# Reading a minibinder's interface with a Bacillota antitoxin

A phenylalanine stands on the last helix of our target, an antitoxin from Bacillota, and several side chains of the starting minibinder gather around its ring. Farther along the site, another stretch of target helix mixes leucine and isoleucine with charged residues. All the structures and binding effects here are computed, and none is measured.

The target: MSSTIIKPSAAIRQNYNDISNLAKETHSPIFLTKNGEGDLVVMDIETYDQREKQLELREKLVEIEERRQAGIKDTPARDFLSELREIYNK

The starting binder, 89 residues long: SGLSSASKRVSVVVEVAKEFAKKNGLPEKEVIKALFEIFEKQVEKNGLSEISDLDIVKAVSETVSEKAPDDDKLMIDVLLKLPKLLQKI

Modelled complex:
Amino acid sequence: MSSTIIKPSAAIRQNYNDISNLAKETHSPIFLTKNGEGDLVVMDIETYDQREKQLELREKLVEIEERRQAGIKDTPARDFLSELREIYNK
Amino acid sequence: SGLSSASKRVSVVVEVAKEFAKKNGLPEKEVIKALFEIFEKQVEKNGLSEISDLDIVKAVSETVSEKAPDDDKLMIDVLLKLPKLLQKI
Repeated sequence: MSSTIIKPSAAIRQNYNDISNLAKETHSPIFLTKNGEGDLVVMDIETYDQREKQLELREKLVEIEERRQAGIKDTPARDFLSELREIYNK
Repeated sequence: SGLSSASKRVSVVVEVAKEFAKKNGLPEKEVIKALFEIFEKQVEKNGLSEISDLDIVKAVSETVSEKAPDDDKLMIDVLLKLPKLLQKI
């Protein structure tokens, strides 16, 4: 989180479209404050979905490394490249 | 060597590359050629005698970045599909 967007919580009620457009344009969470304290975070659905997919991807990459550590064998590079080249040359 | 580890993994990579090419209006052979060149460069640069599934994910990621720069949503979608297919081998 390189930049923090902070708005009073009343902005949701008073300026919904501005908050919605800001979230969509920046793809960043907007932090809502109440009485000077953090209360809620708002983000557009697409940004939320992408954050969830990023978490899932990280978990999958960990699983790949765990399988390798458990003994799943790597692929001979020459065989892989040779077969890929055959498909490209078709 | 029948359906070798290489053949299975090439099949997965080609499936992902074809789907990517179709979604982006690119010729399939152009995408596969770019992918081959990236793999060849990584193998040479790193002195690899073997390719790991993580190496495959890295090379596909680089290909997507070259062909569809700044499309993070597409990148994540491609990278999520690839490990799922590789796990089935």

That phenylalanine is the target's Phe80. Each design below mutates the best binder so far, which we call the working design, and is compared with it.

## K73E

Lys73, on the binder's helix 4, rests against the target's Gln50. Where does reversing its charge leave us relative to the working design? Behind it in predicted binding, with no reliable placement on the target. The target's Glu46 is nearby, so a glutamate here may meet repulsion where lysine finds an opposite charge.

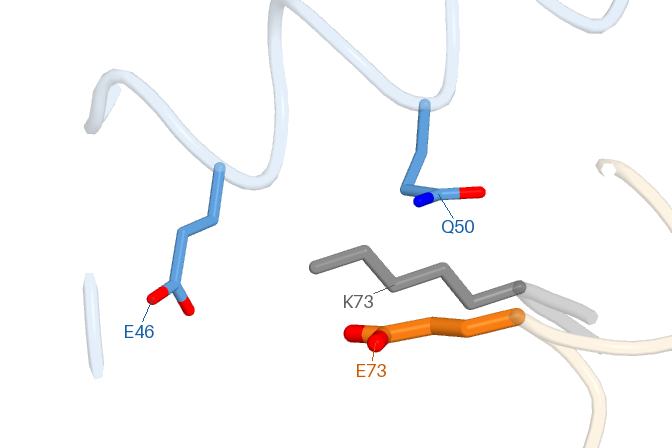
K73E beside the target's Glu46 and Gln50, with the old side chain gray, the new one orange and target residues blue. These views use one predicted model apiece and draw its polar contacts as dashes; the discussion ignores those that don't recur across predictions.

## D77R

Asp77, one turn along binder helix 4, forms a salt bridge with the target's Lys53. What would you expect from arginine? Expect much weaker binding. The complex can no longer be modelled with confidence, probably because an attraction has become a meeting of positive charges.

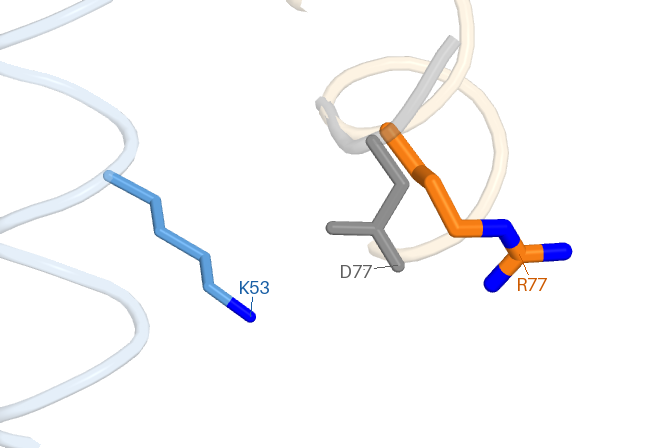
D77R with the target's Lys53.

## L54I

Leu54, on binder helix 3, only grazes the target's Leu61, Ile64 and Glu65. Does predicted binding drop with isoleucine? Yes, it drops. Ile54 settles against the target's Ile64, but the binder's Lys84 loses touch with the target's Lys60. Isoleucine branches next to the backbone, which may suit this helix less well and shift the neighboring contacts.

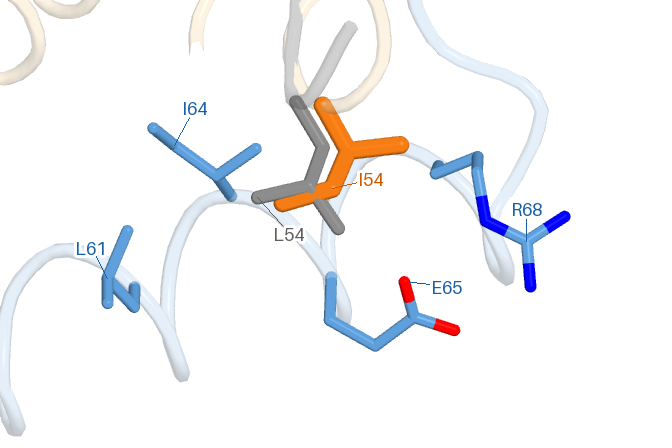
L54I among the target's Leu61, Ile64, Glu65 and Arg68.

## I51R and I56V

The binder's Ile51 sits in a loop, making a backbone hydrogen bond with the target's Thr75 and covering its Ala77 and Phe80. Ile56, on binder helix 3, meets the same ring. With arginine at 51 and valine at 56, is the binder predicted to hold on as well? No, far less well, and its position becomes uncertain. Putting a charge against nonpolar surface and shortening a neighbor could both hurt, and we cannot divide the blame.

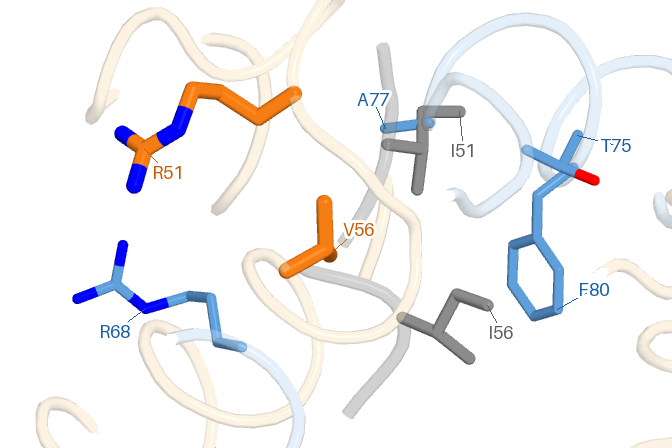
I51R and I56V with the target's Arg68, Thr75, Ala77 and Phe80.

## S5P

Ser5, on binder helix 1, hydrogen-bonds to the target's Thr75. Where does a proline variant stand? Behind the working design, by prediction. Pro5 hardly reaches that threonine, although the binder's Lys29 gains contact with the target's Tyr88. Proline has neither a hydroxyl nor a backbone NH to offer, so the lost hydrogen bond is a likely cost.

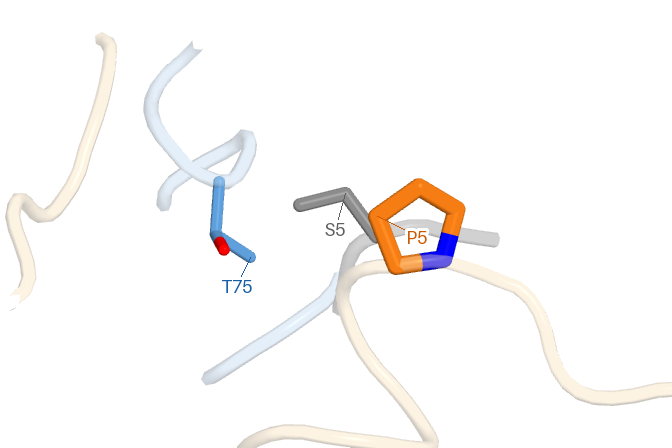
S5P next to the target's Thr75.

## E50R and I56F

Glu50, in the binder's loop, lies against the target's Thr75 and Asp74, close to the latter's like charge. Binder Ile56 touches the target's Phe80. What would you expect from arginine at 50 together with phenylalanine at 56? Expect weaker binding, with no dependable model of the complex. Arginine ought to relieve the repulsion, while the added ring might crowd the target's Phe80, but the pair tells us nothing certain about either mutation alone.

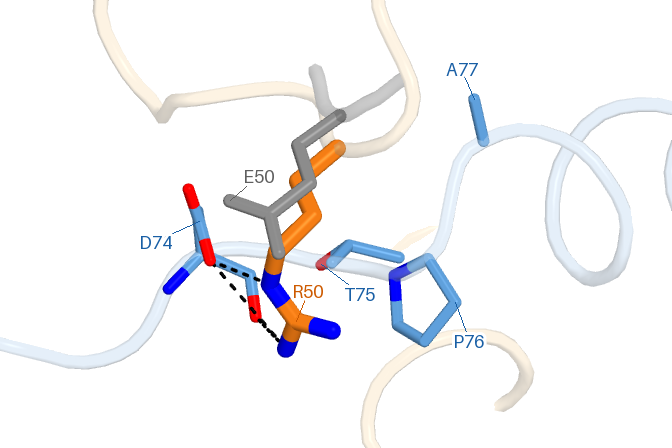
E50R with the target's Asp74, Thr75, Pro76 and Ala77.

## I51L

Return to the binder's Ile51, bonded through its backbone to the target's Thr75 and lying over Ala77 and Phe80. Does predicted binding drop with leucine? No, it climbs. Leu51 keeps the same partners, so the contacts do not explain the gain. Perhaps moving the branch away from the backbone lets the loop sit more comfortably. I51L enters the working design.

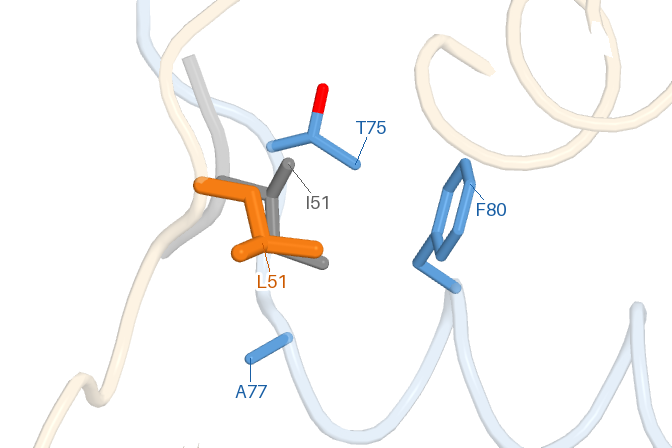
I51L against the target's Thr75, Ala77 and Phe80.

## F36L

Phe36, on binder helix 2, spreads across the target's Leu81, Leu84, Arg85 and Tyr88. Does the smaller leucine hold on as well in the model? Yes, about as well. Leu36 gives up the target's Leu81, but the binder's Glu40 now touches that residue and forms a salt bridge with Arg85, while binder Lys29 reaches the target's Tyr88. These neighbors may make up the difference. The working design keeps Phe36.

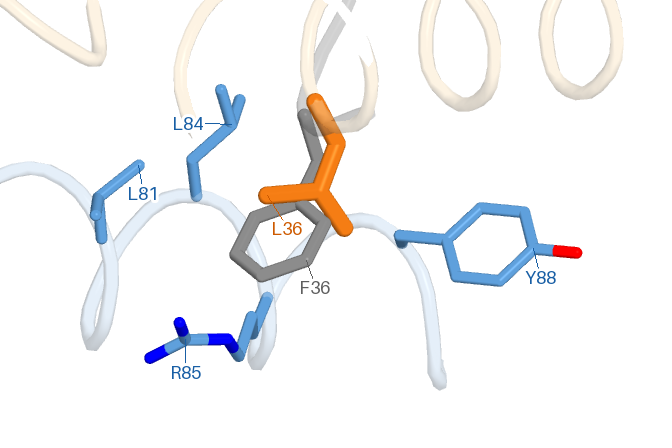
F36L with the target's Leu81, Leu84, Arg85 and Tyr88.

## F36Y

Now add a hydroxyl to that same binder ring, lying on the target's Leu81, Leu84, Arg85 and Tyr88. Where does tyrosine stand? Level with the working design in predicted binding. Tyr36 retains all those partners, and the binder's Ile32 and Leu54 pick up the target's Leu84 and Glu65, respectively. The position seems to accept several large, mostly nonpolar side chains. Phe36 stays.

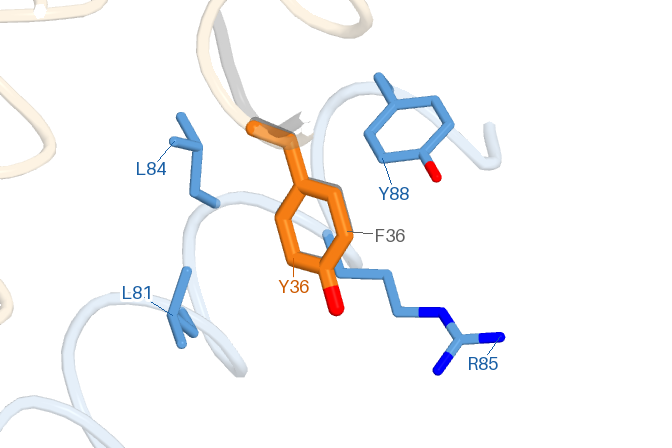
F36Y with the target's Leu81, Leu84, Arg85 and Tyr88.

## R9K

Arg9, on binder helix 1, leans on the target's Phe80 and comes near the like charge of its Arg67. What would you expect from lysine? Expect much weaker binding. Lys9 leaves the ring and hydrogen-bonds to the target's Thr75, which the binder's Ser5 releases. Binder Lys84 and Leu86 also lose their contacts with the target's Lys60 and Arg67, though binder Glu40 gains the salt bridge to Arg85. Since the charge is unchanged, arginine's reach and flat guanidinium group are probably what suit this spot.

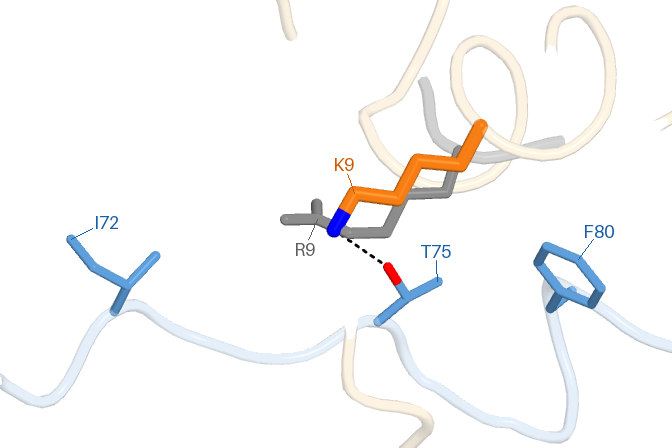
R9K near the target's Ile72, Thr75 and Phe80.

## V10N and S52A

Valine 10 of binder helix 1 nestles among the target's Phe80, Glu83 and Leu84, and Ser52, in the binder's loop, touches the target's Arg68. Does predicted binding drop with asparagine at 10 and alanine at 52? Yes, steeply, and no convincing complex emerges. A polar amide in a largely greasy spot is the natural suspect, but the loss of the serine may contribute too.

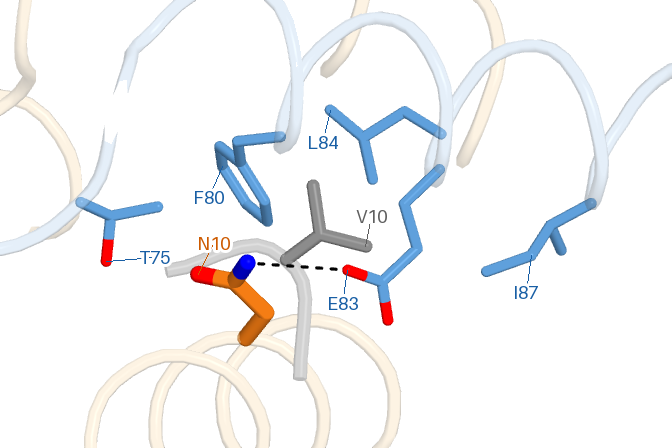
V10N among the target's Thr75, Phe80, Glu83, Leu84 and Ile87.

## F39Y and S49R

Phe39, on binder helix 2, contacts the target's Phe80 and Leu84. The binder's loop residue Ser49 makes a backbone hydrogen bond with the target's Ala77. With tyrosine at 39 and arginine at 49, is the hold predicted to be as good? No, it is far poorer, and the binder's placement is doubtful. The hydroxyl could be buried without a partner, or the arginine could disturb the loop; this design cannot say which.

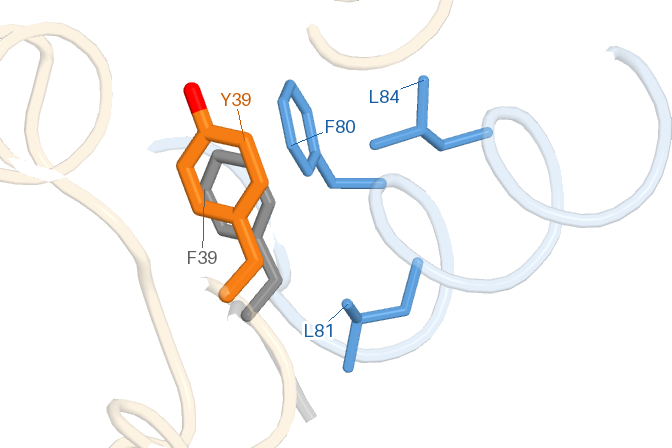
F39Y with the target's Phe80, Leu81 and Leu84.

## L79F

Leu79, on binder helix 4, meets the target's Leu57. Where does phenylalanine leave us? Far behind the working design in predicted binding, without a trustworthy arrangement of the two chains. Both side chains are nonpolar, so the likely trouble is a broad, rigid ring in a space that fits leucine.

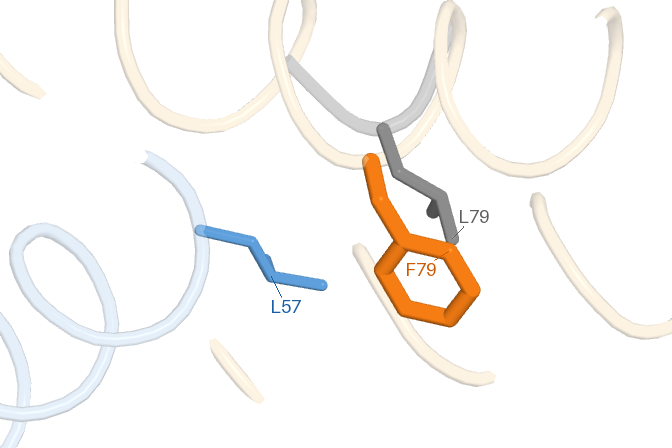
L79F opposite the target's Leu57.

## Q87L

Gln87, near the end of binder helix 4, hydrogen-bonds to the target's Lys60 and Glu63. What would you expect from leucine? Expect stronger binding. Leu87 lies against the target's Lys60, Glu63, Ile64 and Arg67, and its backbone hydrogen-bonds to that arginine. The binder's Leu86 gains the target's Ile64, binder Leu54 gains Glu65, and binder Pro83 shifts from Lys60 to Leu61.

Long charged side chains have nonpolar stems, and covering these along with the target's Ile64 plausibly outweighs hydrogen bonds that water could also supply. Q87L is carried forward.

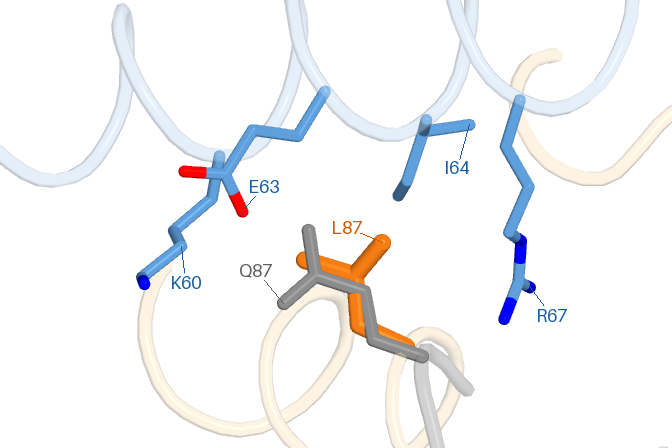
Q87L among the target's Lys60, Glu63, Ile64 and Arg67.

## L51F

The binder's Leu51 covers the target's Ala77 and Phe80, with its backbone bonded to Thr75. Does predicted binding drop with phenylalanine? No, it holds steady. Phe51 keeps those partners, while binder Val43 loses the target's Ala77 and Leu81, and binder Leu79 loses Leu57. The ring appears to fit at some cost elsewhere, and like leucine it has no branch beside the backbone. Leu51 remains.

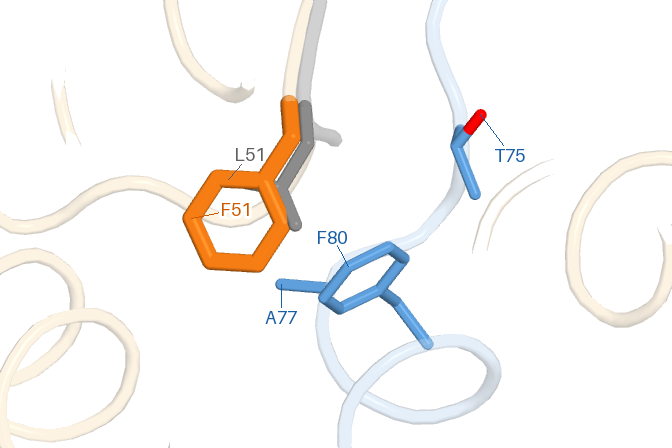
L51F against the target's Thr75, Ala77 and Phe80.

## I76T and P83A

On binder helix 4, Ile76 touches the target's Lys53, and Pro83 touches its Leu61 and Ile64. With threonine at 76 and alanine at 83, does the modelled binder hold on as well? Yes, and even better. Thr76 hydrogen-bonds to the target's Gln50 and contacts Lys53 and Gln54, while Ala83 only brushes the target's Leu57, Lys60, Leu61 and Ile64. Threonine may suit these polar surroundings, and replacing proline may give a more regular helix. Neither can claim the credit alone, and both join the working design.

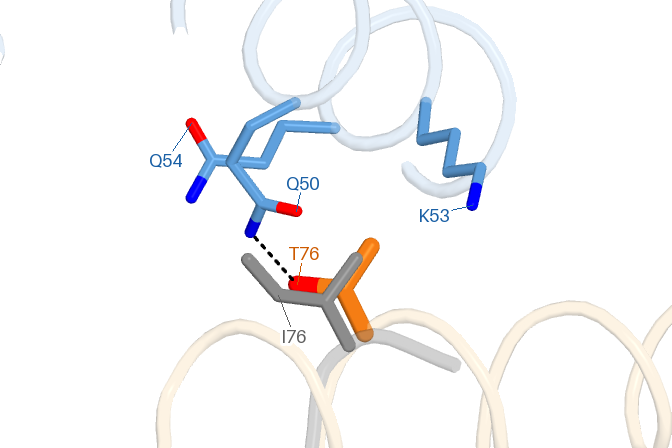
I76T with the target's Gln50, Lys53 and Gln54.

## K29R

Lys29, on binder helix 2, hydrogen-bonds to the backbone of the target's last residue, Lys90. Where does arginine stand? Level with the working design, by prediction. Arg29 keeps that bond and also engages the target's Tyr88 through both a backbone hydrogen bond and packing. Contacts at a chain end, which is often mobile, may be worth little. We keep Lys29.

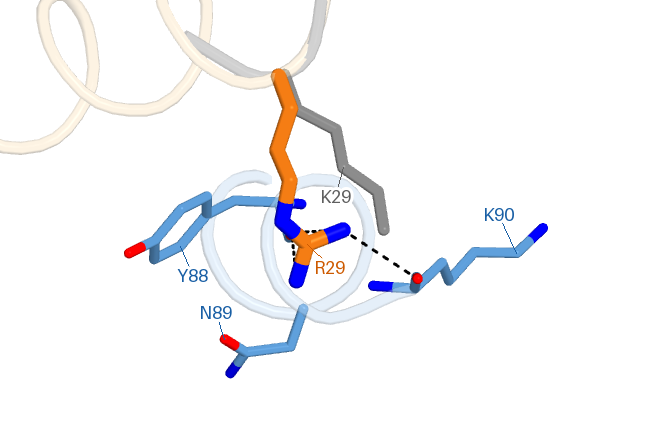
K29R near the target's Tyr88, Asn89 and Lys90.

## L79I

Consider again the binder's Leu79, against the target's Leu57. What would you expect from isoleucine? Expect roughly unchanged binding. Ile79 touches the same leucine. Set beside the phenylalanine result, this suggests that the position tolerates a change of branching more readily than a bulky ring. The working design retains Leu79.

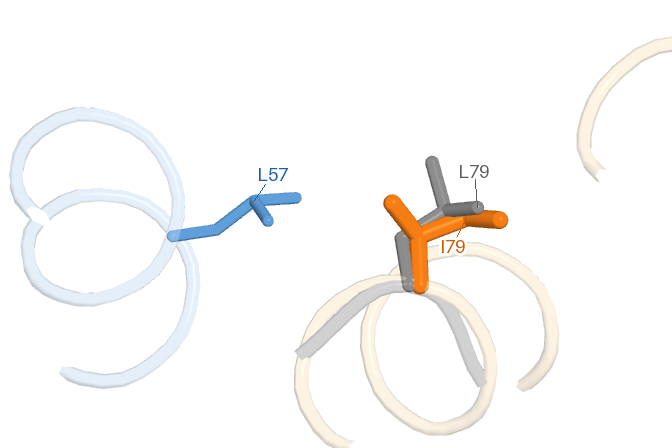
L79I opposite the target's Leu57.

## L51I and L87Q

The binder's Leu51 sits at the target's Thr75, Ala77 and Phe80, and its Leu87 at the target's Lys60, Glu63, Ile64 and Arg67. Restore both starting residues, keeping Thr76 and Ala83. Does predicted binding drop? Yes, it drops.

Ile51 keeps its partners and lies closer against the target's Thr75. Gln87 recovers its hydrogen bonds to the target's Lys60 and Glu63 but leaves Ile64 and Arg67. Binder Ser52, Asp53 and Lys84 lose their contacts with the target's Arg68, Arg67 and Lys60, respectively, while binder Ile32 gains Leu84. This agrees with the earlier single mutations, and both leucines stay.

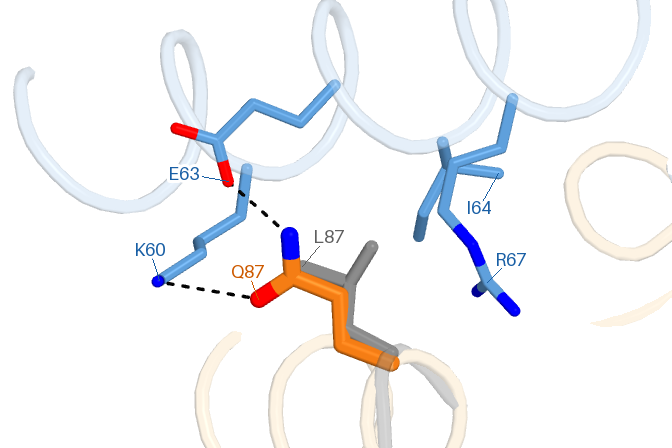
L87Q among the target's Lys60, Glu63, Ile64 and Arg67.

## What this target wants from a binder

The best design overall carries I51L, I76T, P83A and Q87L. It is predicted to bind far better than the starting binder, and its interface is modelled with confidence.

Its sequence: SGLSSASKRVSVVVEVAKEFAKKNGLPEKEVIKALFEIFEKQVEKNGLSELSDLDIVKAVSETVSEKAPDDDKLMTDVLLKLAKLLLKI

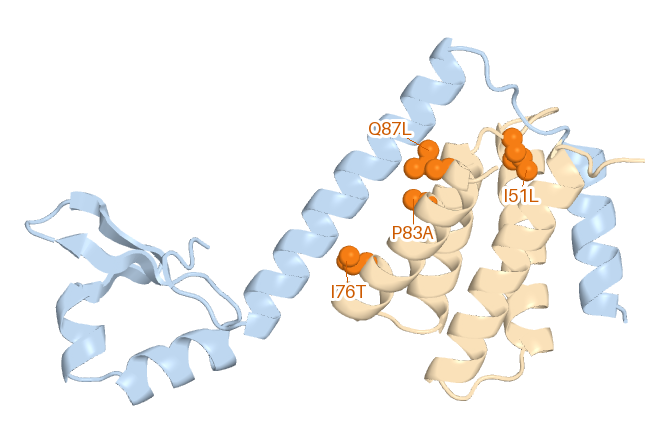
The whole final complex, with the target pale blue, the binder pale orange and side chains that differ from the start as orange spheres.

Around the target's Phe80 and Leu84, the predictions favor a largely nonpolar cover, supplied here by binder Val10, Phe39, Leu51 and Ile56. Position 51 does best with leucine or phenylalanine, and position 36 accepts phenylalanine, tyrosine or leucine. Position 9 prefers arginine to lysine. Designs that add polar groups at 10, 39 or 51 fare badly, though each carries a second mutation.

Along the target's Leu57 to Arg67, the predictions favor aliphatic side chains on the binder: leucine at 54 and 87, and leucine or isoleucine at 79. Threonine at 76 and alanine at 83 are favored as a pair.

At the edges, they favor keeping the binder's Asp77 opposite the target's Lys53, Lys73 near its Glu46 and Gln50, and Ser5 at its Thr75. Binder position 29 takes lysine or arginine. The changes to avoid, on these predictions, are charge reversal at 73 or 77, proline at 5, lysine at 9, isoleucine at 54 and phenylalanine at 79.